The target is a bacterial protein of the HicB family, a predicted nuclease of the RNase H fold.

Target sequence: MAKIYYIYPAVFHYDPDVKGVGVTFPDLPGCVSHGEDEEDAFRMAQEALAGHLYTMMENKEEIPAPSKLSEINLEEYKEEGEQVALVLVSVSKKAVQEIGQKSVKKTLTIPKWLNDLGEKHDVNFSQILQEALKHHLGVNH

Starting minibinder: DKKERRKIERTLRKLFALLRDSFPKDEDLEIALELLEYLIKNFPDSEYAKFFKELYDYVKYVKENPDVPFSELIFYLYKARVR

Structure prediction before any mutation:
């Protein structure tokens, strides 16, 4: 039976030189994030995990098996002067698969003459914006 | 190497801490570029060397185009399309 979640240990970093909580994943080199506090760090950890796994799947990379919490020597991840904690983070397989299709609502202001002209021509503002952003950012090649 | 990985990941944590706002301040974008220059210079043979250069280009673009937001989600999508 296929599992419906990916579950990985994360390390929360409490570095006195950095506001908030840092996040790394022992099993996923380069999967890194940050939150303003513990609750935000957990949400950001979920997003980073999903994004990292999505990237690995898109690039056809082998996904490392998660370590058990009992196998992790937390002191190995502790930099001088910081404190660290282990946190188990999960994301649904559906959320990972859908990460490239996630939509967000943006409220924007454009000049009235431009808005009125667009409406007159029945343009799809959302689609035009998406195409312009993808082209501008070099995404979707 | 564990020491190299920890240096990289600490630098990346600082970078994401600086850029968590959708419209980061110009000074934070400059610090982020300096952190990325450090990574590019000191870890040229890292498996993530291409990632550092791509993030550098994205942050530089955001800095030069102040009406363009920074987004970790957009960056992860960008990363997924890099060979």
């Amino acid at each position: 039976m296929a599992k419906i979640y990916y579950i990985y240990p994360a390390v929360f970093h409490y570095d006195p030189d950095v506001k908030g909580v840092g996040v790394t994943f022992p099993d996923l080199p380069g999967c890194v994030s940050h939150g303003e506090d513990e609750e935000d760090a957990f949400r950001m950890a979920q997003e980073a995990l999903a994004g990292h796994l999505y990237t690995m799947m898109e690039n056809k990379e082998e996904i490392p098996a998660p370590s058990k919490l009992s196998e992790i020597n937390l002191e190995e991840y502790k930099e001088e002067g910081e404190q660290v904690a282990l946190v188990l983070v999960s994301v649904s397989k559906k959320a990972v698969q859908e990460i490239g299709q996630k939509s967000v609502k943006k409220t924007l202001t454009i000049p009235k003459w431009l808005n009125d002209l667009g409406e007159k021509h029945d343009v799809n503002f959302s689609q035009i914006l998406q195409e312009a952003l993808k082209h501008h950012l070099g995404v979707n090649h | 190497d564990k020491k190299e990985r920890r240096k990289i990941e600490r630098t990346l944590r600082k970078l994401f801490a600086l850029l968590r706002d959708s419209f980061p301040k110009d000074e934070d974008l400059e610090i982020a570029l300096e952190l990325l220059e450090y990574l590019i210079k000191n870890f040229p043979d890292s498996e993530y060397a291409k990632f550092f250069k791509e993030l550098y280009d994205y942050v530089k673009y955001v800095k030069e185009n102040p009406d363009v937001p920074f987004s970790e989600l957009i960056f992860y999508l960008y990363k997924a399309r890099v060979r």

All structures and binding outcomes here are computed predictions, and none has been measured in an assay.

Step 1 changes the binder's K to L at position 79 and R to L at position 81. Predicted affinity holds level, so the starting design remains the parent. K79, in helix 4, rests against target T55, while R81, in the following loop, only grazes target V139 and N140. The binder shifts, and neither leucine finds a lasting partner.

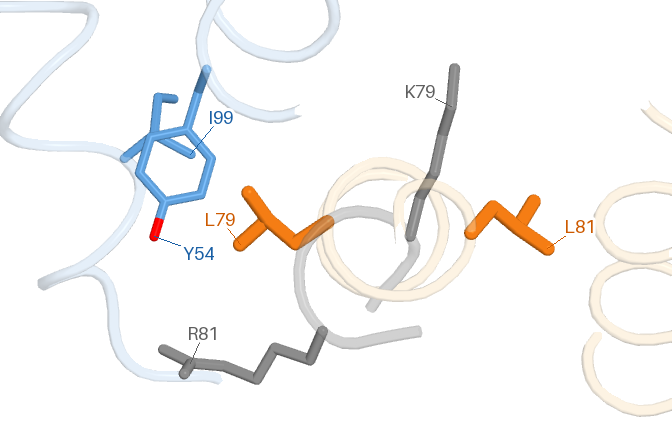
K to L at 79 and R to L at 81, old binder overlaid on the new pose, with old side chains gray, new ones orange, and target Y54 and I99 blue. Throughout, dashed lines are the polar contacts of just the one model drawn; the text counts only contacts that most of the models share.

Step 2 changes E to D at position 9, and predicted affinity falls. The parent's E9, in helix 1, lies against target T24 and V32. Aspartate keeps the charge but is a carbon shorter, so reach may matter, although the variant cannot be placed reliably enough to tell.

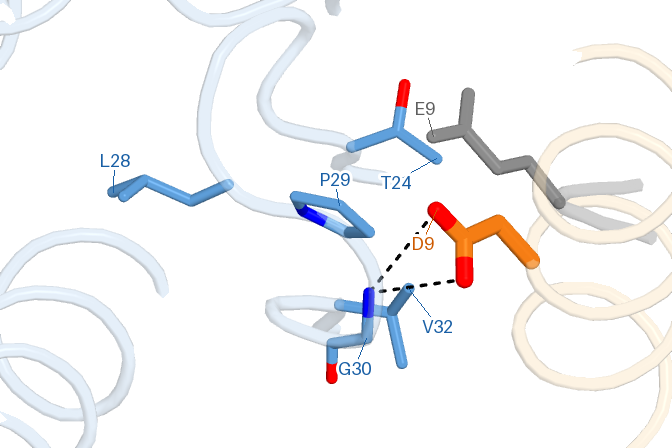
E to D at 9, with target T24, L28, P29, G30 and V32.

In step 3, R to K at position 20 raises predicted affinity and gives a new parent. This helix 1 residue trades contact with target E36 for a salt bridge to target D40 as the binder shifts. A positive charge suits these acidic neighbours, but arginine has one too, so the gain may owe something to the new pose.

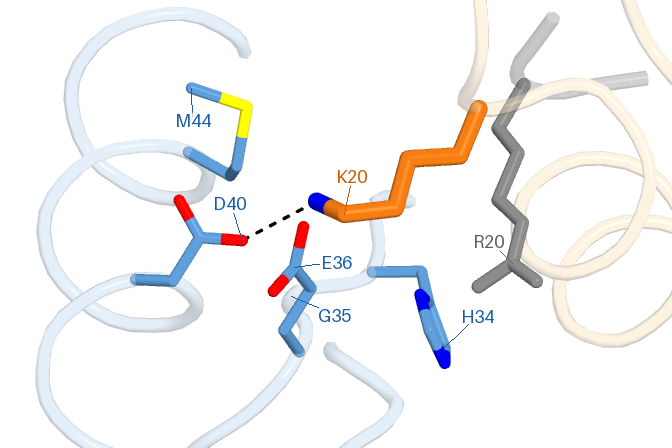
R to K at 20, with target H34, E36, D40 and M44.

Step 4 pairs R to Y at position 13 with Y to E at position 61. Predicted affinity rises, and both are carried forward. Like the arginine, Y13 in helix 1 covers target H13, G22 and T24, but it gives up target V32 and a salt bridge to target E82 while hydrogen bonding to target D15. Position 61, in helix 3, has no stable contact before or after. Neither change can take the credit alone.

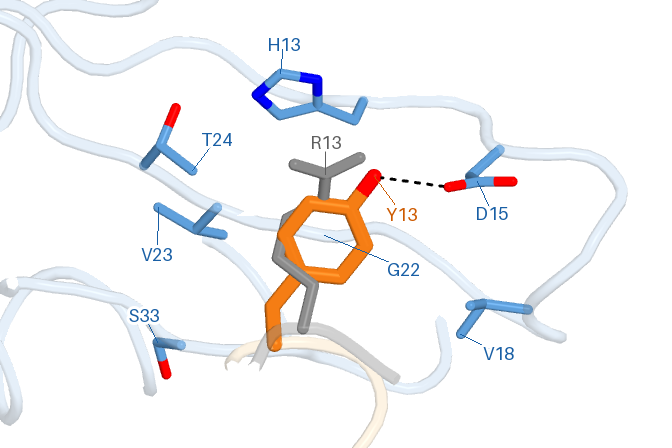
R to Y at 13, with target H13, D15, G22 and T24.

Step 5 tries K to R at position 20, with no real movement in predicted affinity. In this parent K20 hydrogen bonds to target H34. Arginine instead pairs with target D40 and touches M44, but it also approaches the target's positive R43, which may cancel the benefit. Lysine stays, though its earlier advantage seems to depend on context.

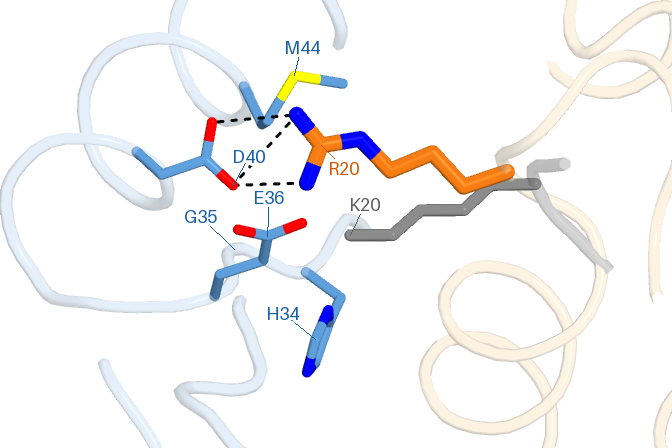
K to R at 20, with target H34, E36, D40 and M44.

Step 6 makes two helix 1 changes, R to N at position 6 and F to Y at position 16. Predicted affinity is about the same, and neither is kept. R6 forms a salt bridge with target E76 and leans on Y77, whereas N6 hydrogen bonds to the E76 backbone. Either ring at 16 sits against target S33, H34 and M44, so the added hydroxyl appears to offer little.

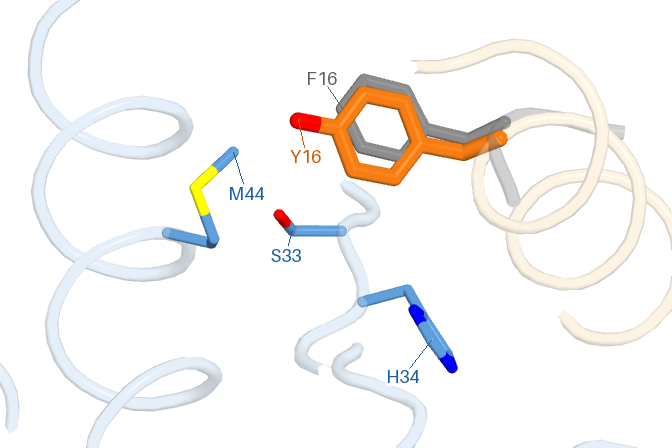
F to Y at 16, with target S33, H34 and M44.

With R to D at position 5, step 7 lowers predicted affinity. From helix 1, R5 donates hydrogen bonds to the backbone of target F25 and P26 and lies along P29. Aspartate is short and cannot donate those bonds, which probably explains why it loses hold of this loop and the binder moves. R5 stays.

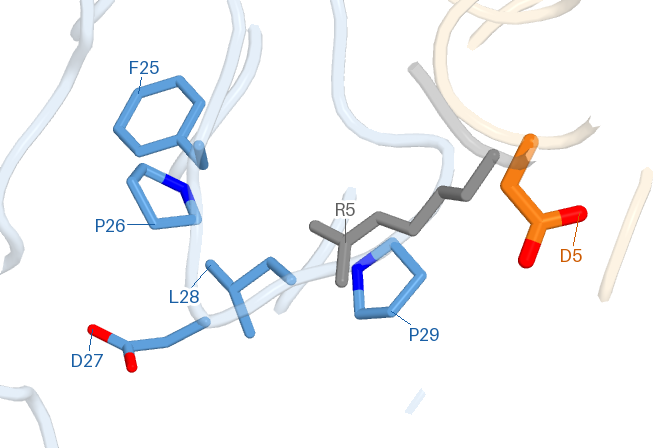
R to D at 5, with target F25, P26 and P29.

Step 8 changes Y to F at position 76 and Y to E at position 78, both in helix 4. Predicted affinity is essentially unchanged, and the parent stands. Position 76 loses only a faint contact with target L137. Y78 lies over target A48 and G51, while E78 merely brushes target T55. The contacts do not explain why losing that ring costs so little.

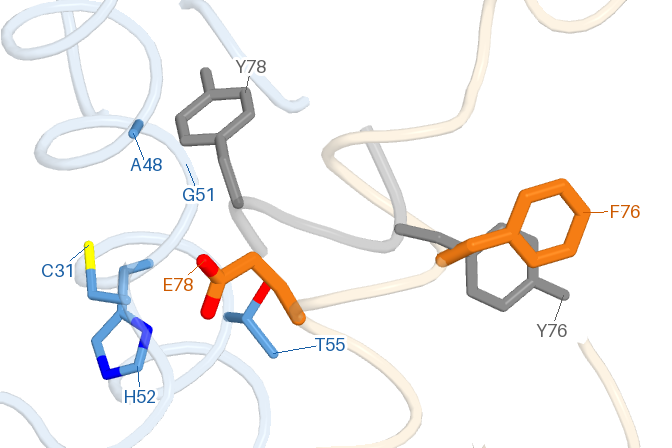
Y to E at 78 and Y to F at 76, old binder overlaid on the new pose, with target A48, G51, H52 and T55.

Step 9 takes K to L at position 79 alone, and predicted affinity stays flat. A glancing contact with target T55 becomes an equally light one with target G30. The pose moves and binder R83 reaches target H52 and E61, without apparent net benefit. The change is dropped.

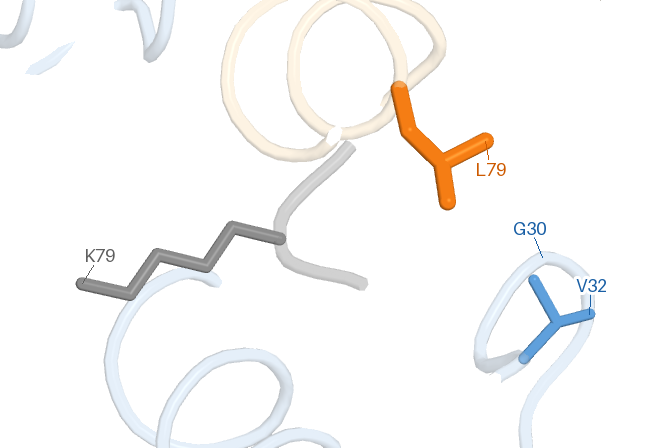
K to L at 79, old binder overlaid on the new pose, with target G30 and V32.

Step 10 combines K to N at position 20 with R to L at position 81, and predicted affinity falls. K20's hydrogen bond to target H34 gives way to a slight touch on target E36. In this parent R81 hydrogen bonds to target H52 and forms a salt bridge with E61, and leucine can do neither. The binder shifts, and its F16 leaves target M44. Either change could be responsible, and both are discarded.

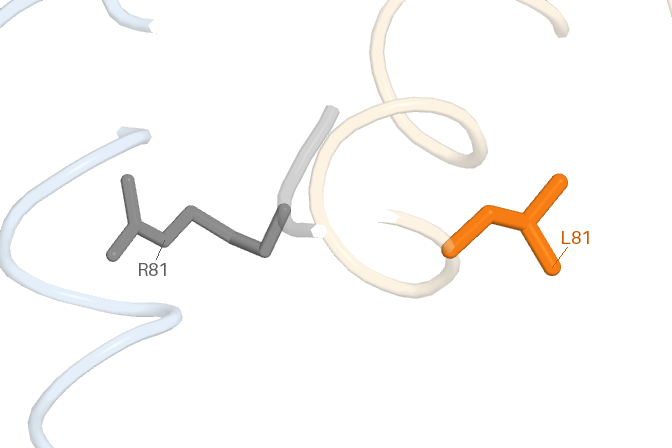
R to L at 81, old binder overlaid on the new pose, with no target residue near enough to draw.

Step 11 changes Y to S at position 48, in helix 3. Predicted affinity rises, making this the parent. The tyrosine only skims target P29 and G30, and serine makes no lasting contact. The gains come elsewhere: binder K2 pairs with target E76, and the backbone of binder Y78 hydrogen bonds to target H52 and T55. Removing a bulky, little-used ring may let helix 4 settle against the target.

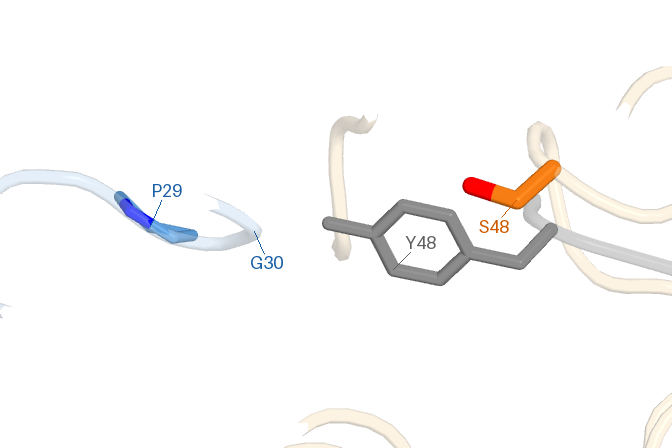
Y to S at 48, with target P29 and G30.

In step 12, Y to R at position 13 leaves predicted affinity about where it is. Arginine covers much the same target strands, exchanging the hydrogen bond to target D15 for a salt bridge to target E82. Binder R10 loses its own bridge to E82, so the contacts seem mostly to be redistributed. Y13 is retained.

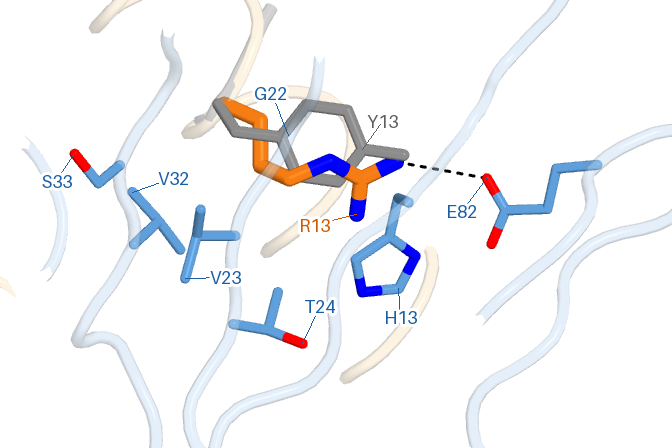
Y to R at 13, with target H13, T24, V32 and E82.

Step 13 changes Y to Q at position 78, and predicted affinity drops. Y78 lies across target E47, A48 and G51, with its backbone bonded to target H52 and T55. Glutamine keeps only fleeting contact there, and the parent stands. A broad ring plausibly suits the surface left open by small alanine and glycine. Glutamate's tolerance in step 8 may reflect a parent that lacked those backbone bonds.

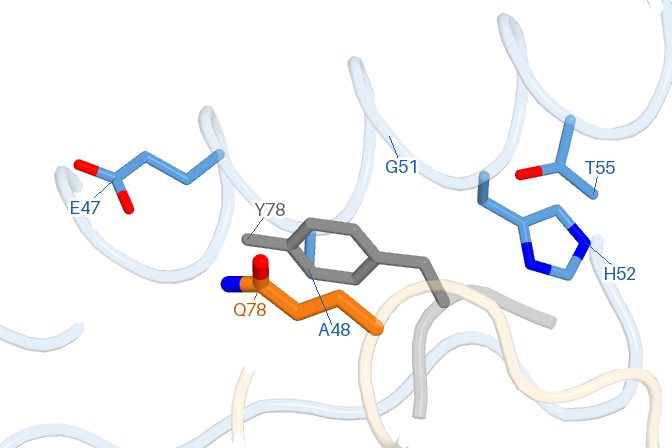
Y to Q at 78, with target E47, A48, G51, H52 and T55.

Step 14 brings K to F at position 2 and Y to F at position 76. Predicted affinity rises, and both enter the parent. Near the start of helix 1, F2 replaces a salt bridge to target E76 with ring contact against E76 and Y77, and binder R6 moves its salt bridge from target E76 to E79. Position 76 stays off the target, but neighbouring F75 now meets target Y54 and T55. Added nonpolar contact at either site could account for the gain.

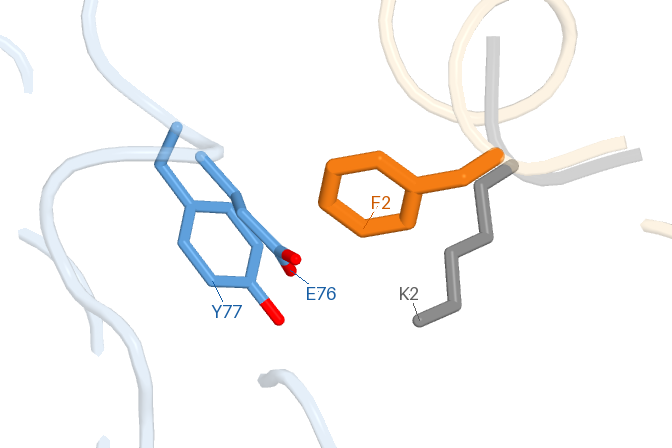
K to F at 2, with target E76 and Y77.

Step 15 changes two loop residues, P to Y at position 69 and R to S at position 81. Predicted affinity falls sharply, and neither is kept. P69 only grazes target K105, whereas R81 engages target H52, T55 and E61. Neither replacement holds a contact, the pose changes, and binder F75 and Y78 lose contacts too. Losing the arginine is a likely cause, but removing a loop-stiffening proline may contribute.

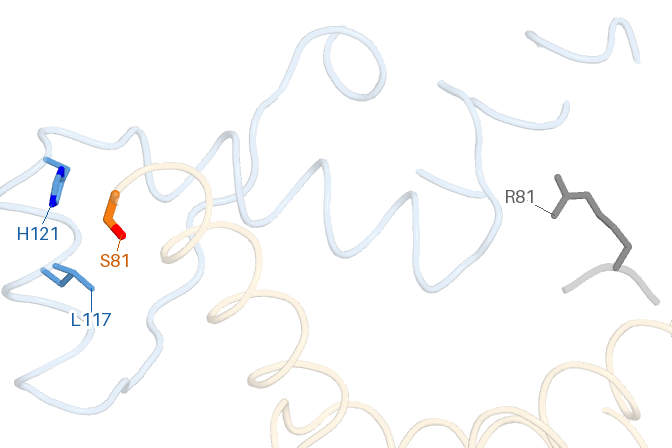
R to S at 81, old binder overlaid on the new pose, with target L117 and H121.

Step 16 tries R to K at position 81, which lowers predicted affinity. Lysine preserves the salt bridge to target E61 but loses the contact with H52 and the hydrogen bond to T55. Binder F75 also comes away from target Y54 and T55. Charge alone seems insufficient: arginine's flat end group, with several hydrogen bond donors, can serve several partners at once. R81 stays.

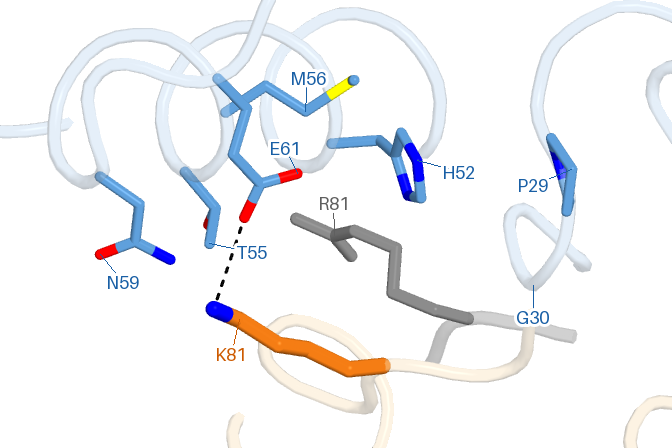
R to K at 81, with target H52, T55 and E61.

In step 17, L to F at position 12 comes with F to H at position 16, both in helix 1. Predicted affinity falls, and the pair is set aside. Either residue at 12 touches target V32. H16 leaves the target S33, H34 and M44 patch for V32, and the binder shifts. The smaller, more polar histidine may suit methionine poorly, or the larger F12 may crowd its neighbours.

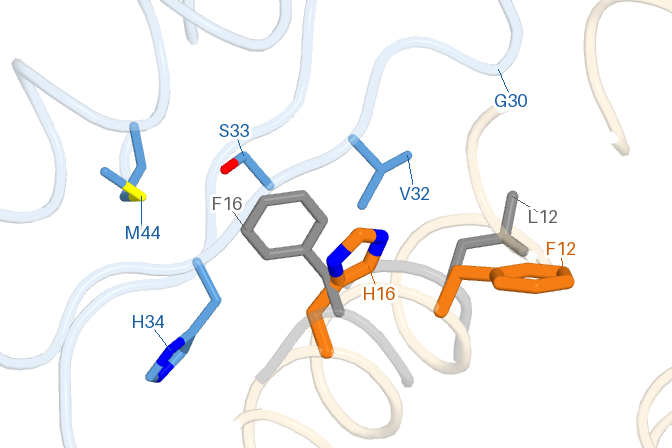
F to H at 16 and L to F at 12, with target V32, S33, H34 and M44.

Step 18 repeats Y to R at position 13 on the current parent, and predicted affinity holds steady. Arginine again swaps the bond to target D15 for a bridge to target E82, which binder R10 loses. Y13 stays, but the two residues look interchangeable here, which cautions against crediting step 4 to tyrosine alone.

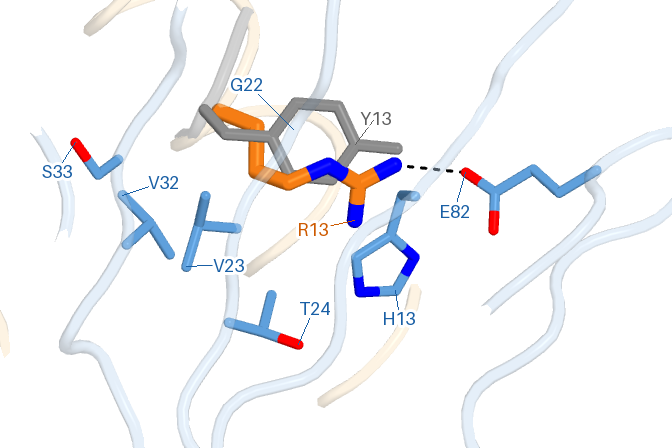
Y to R at 13, with target H13, G22, T24, V32 and E82.

Step 19 changes S to F at position 48, and predicted affinity falls, so serine is kept. Unlike serine, the ring presses against target P29 and G30. However, binder F75 loses target Y54 and T55, and binder Y78 loses its backbone bond to target H52. As with tyrosine, bulk here appears to compete with the seating of helix 4.

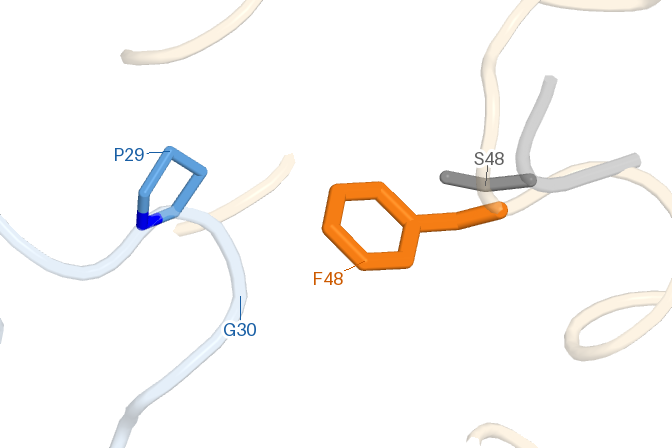
S to F at 48, with target P29 and G30.

The best design is the one from step 14, with predicted affinity far above the start and a confidently modelled interface. It carries K to F at position 2, R to Y at 13, R to K at 20, Y to S at 48, Y to E at 61 and Y to F at 76.

Final sequence: DFKERRKIERTLYKLFALLKDSFPKDEDLEIALELLEYLIKNFPDSESAKFFKELYDYVKEVKENPDVPFSELIFFLYKARVR

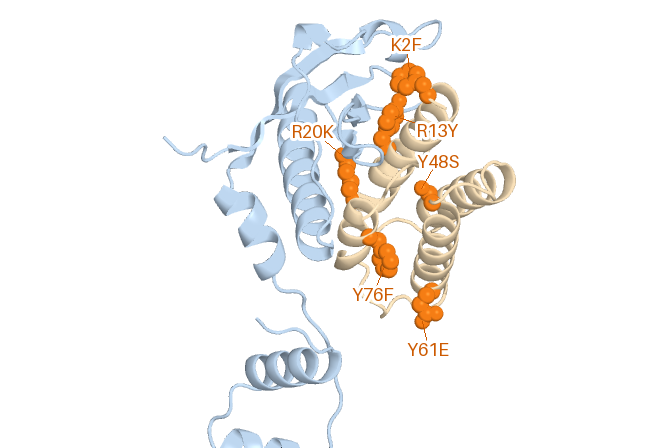
The whole final complex, target pale blue and binder pale orange, with side chains that differ from the start as orange spheres.

The predictions favor a binder that holds this target in two places. One is along helix 1, where R5 bonds to the target backbone at F25 and P26, and binder E9 and L12 meet target V32. Position 13 takes tyrosine or arginine across the target's strands, and position 16 takes phenylalanine or tyrosine against target H34 and M44. Positive residues at 6, 10 and 20 face acidic target patches, although asparagine is tolerated at 6. F2 lies against target E76 and Y77, but its benefit is not separated from that of binder F76.

The other hold comes from helix 4 and the following loop. Here the favored design sets the rings of F75 and Y78 against the target helix spanning A48 to T55, with an arginine at 81 reaching target H52, T55 and E61. A small residue at binder position 48 appears to leave room for this arrangement.

The predictions disfavor aspartate at 5 or 9, an aromatic ring at 48, and F12 together with H16. Once the second hold has formed, they also disfavor glutamine at 78 and every replacement tried for R81, even lysine. Keeping a charge does not always keep its interactions, and a new contact can cost predicted affinity if it displaces others.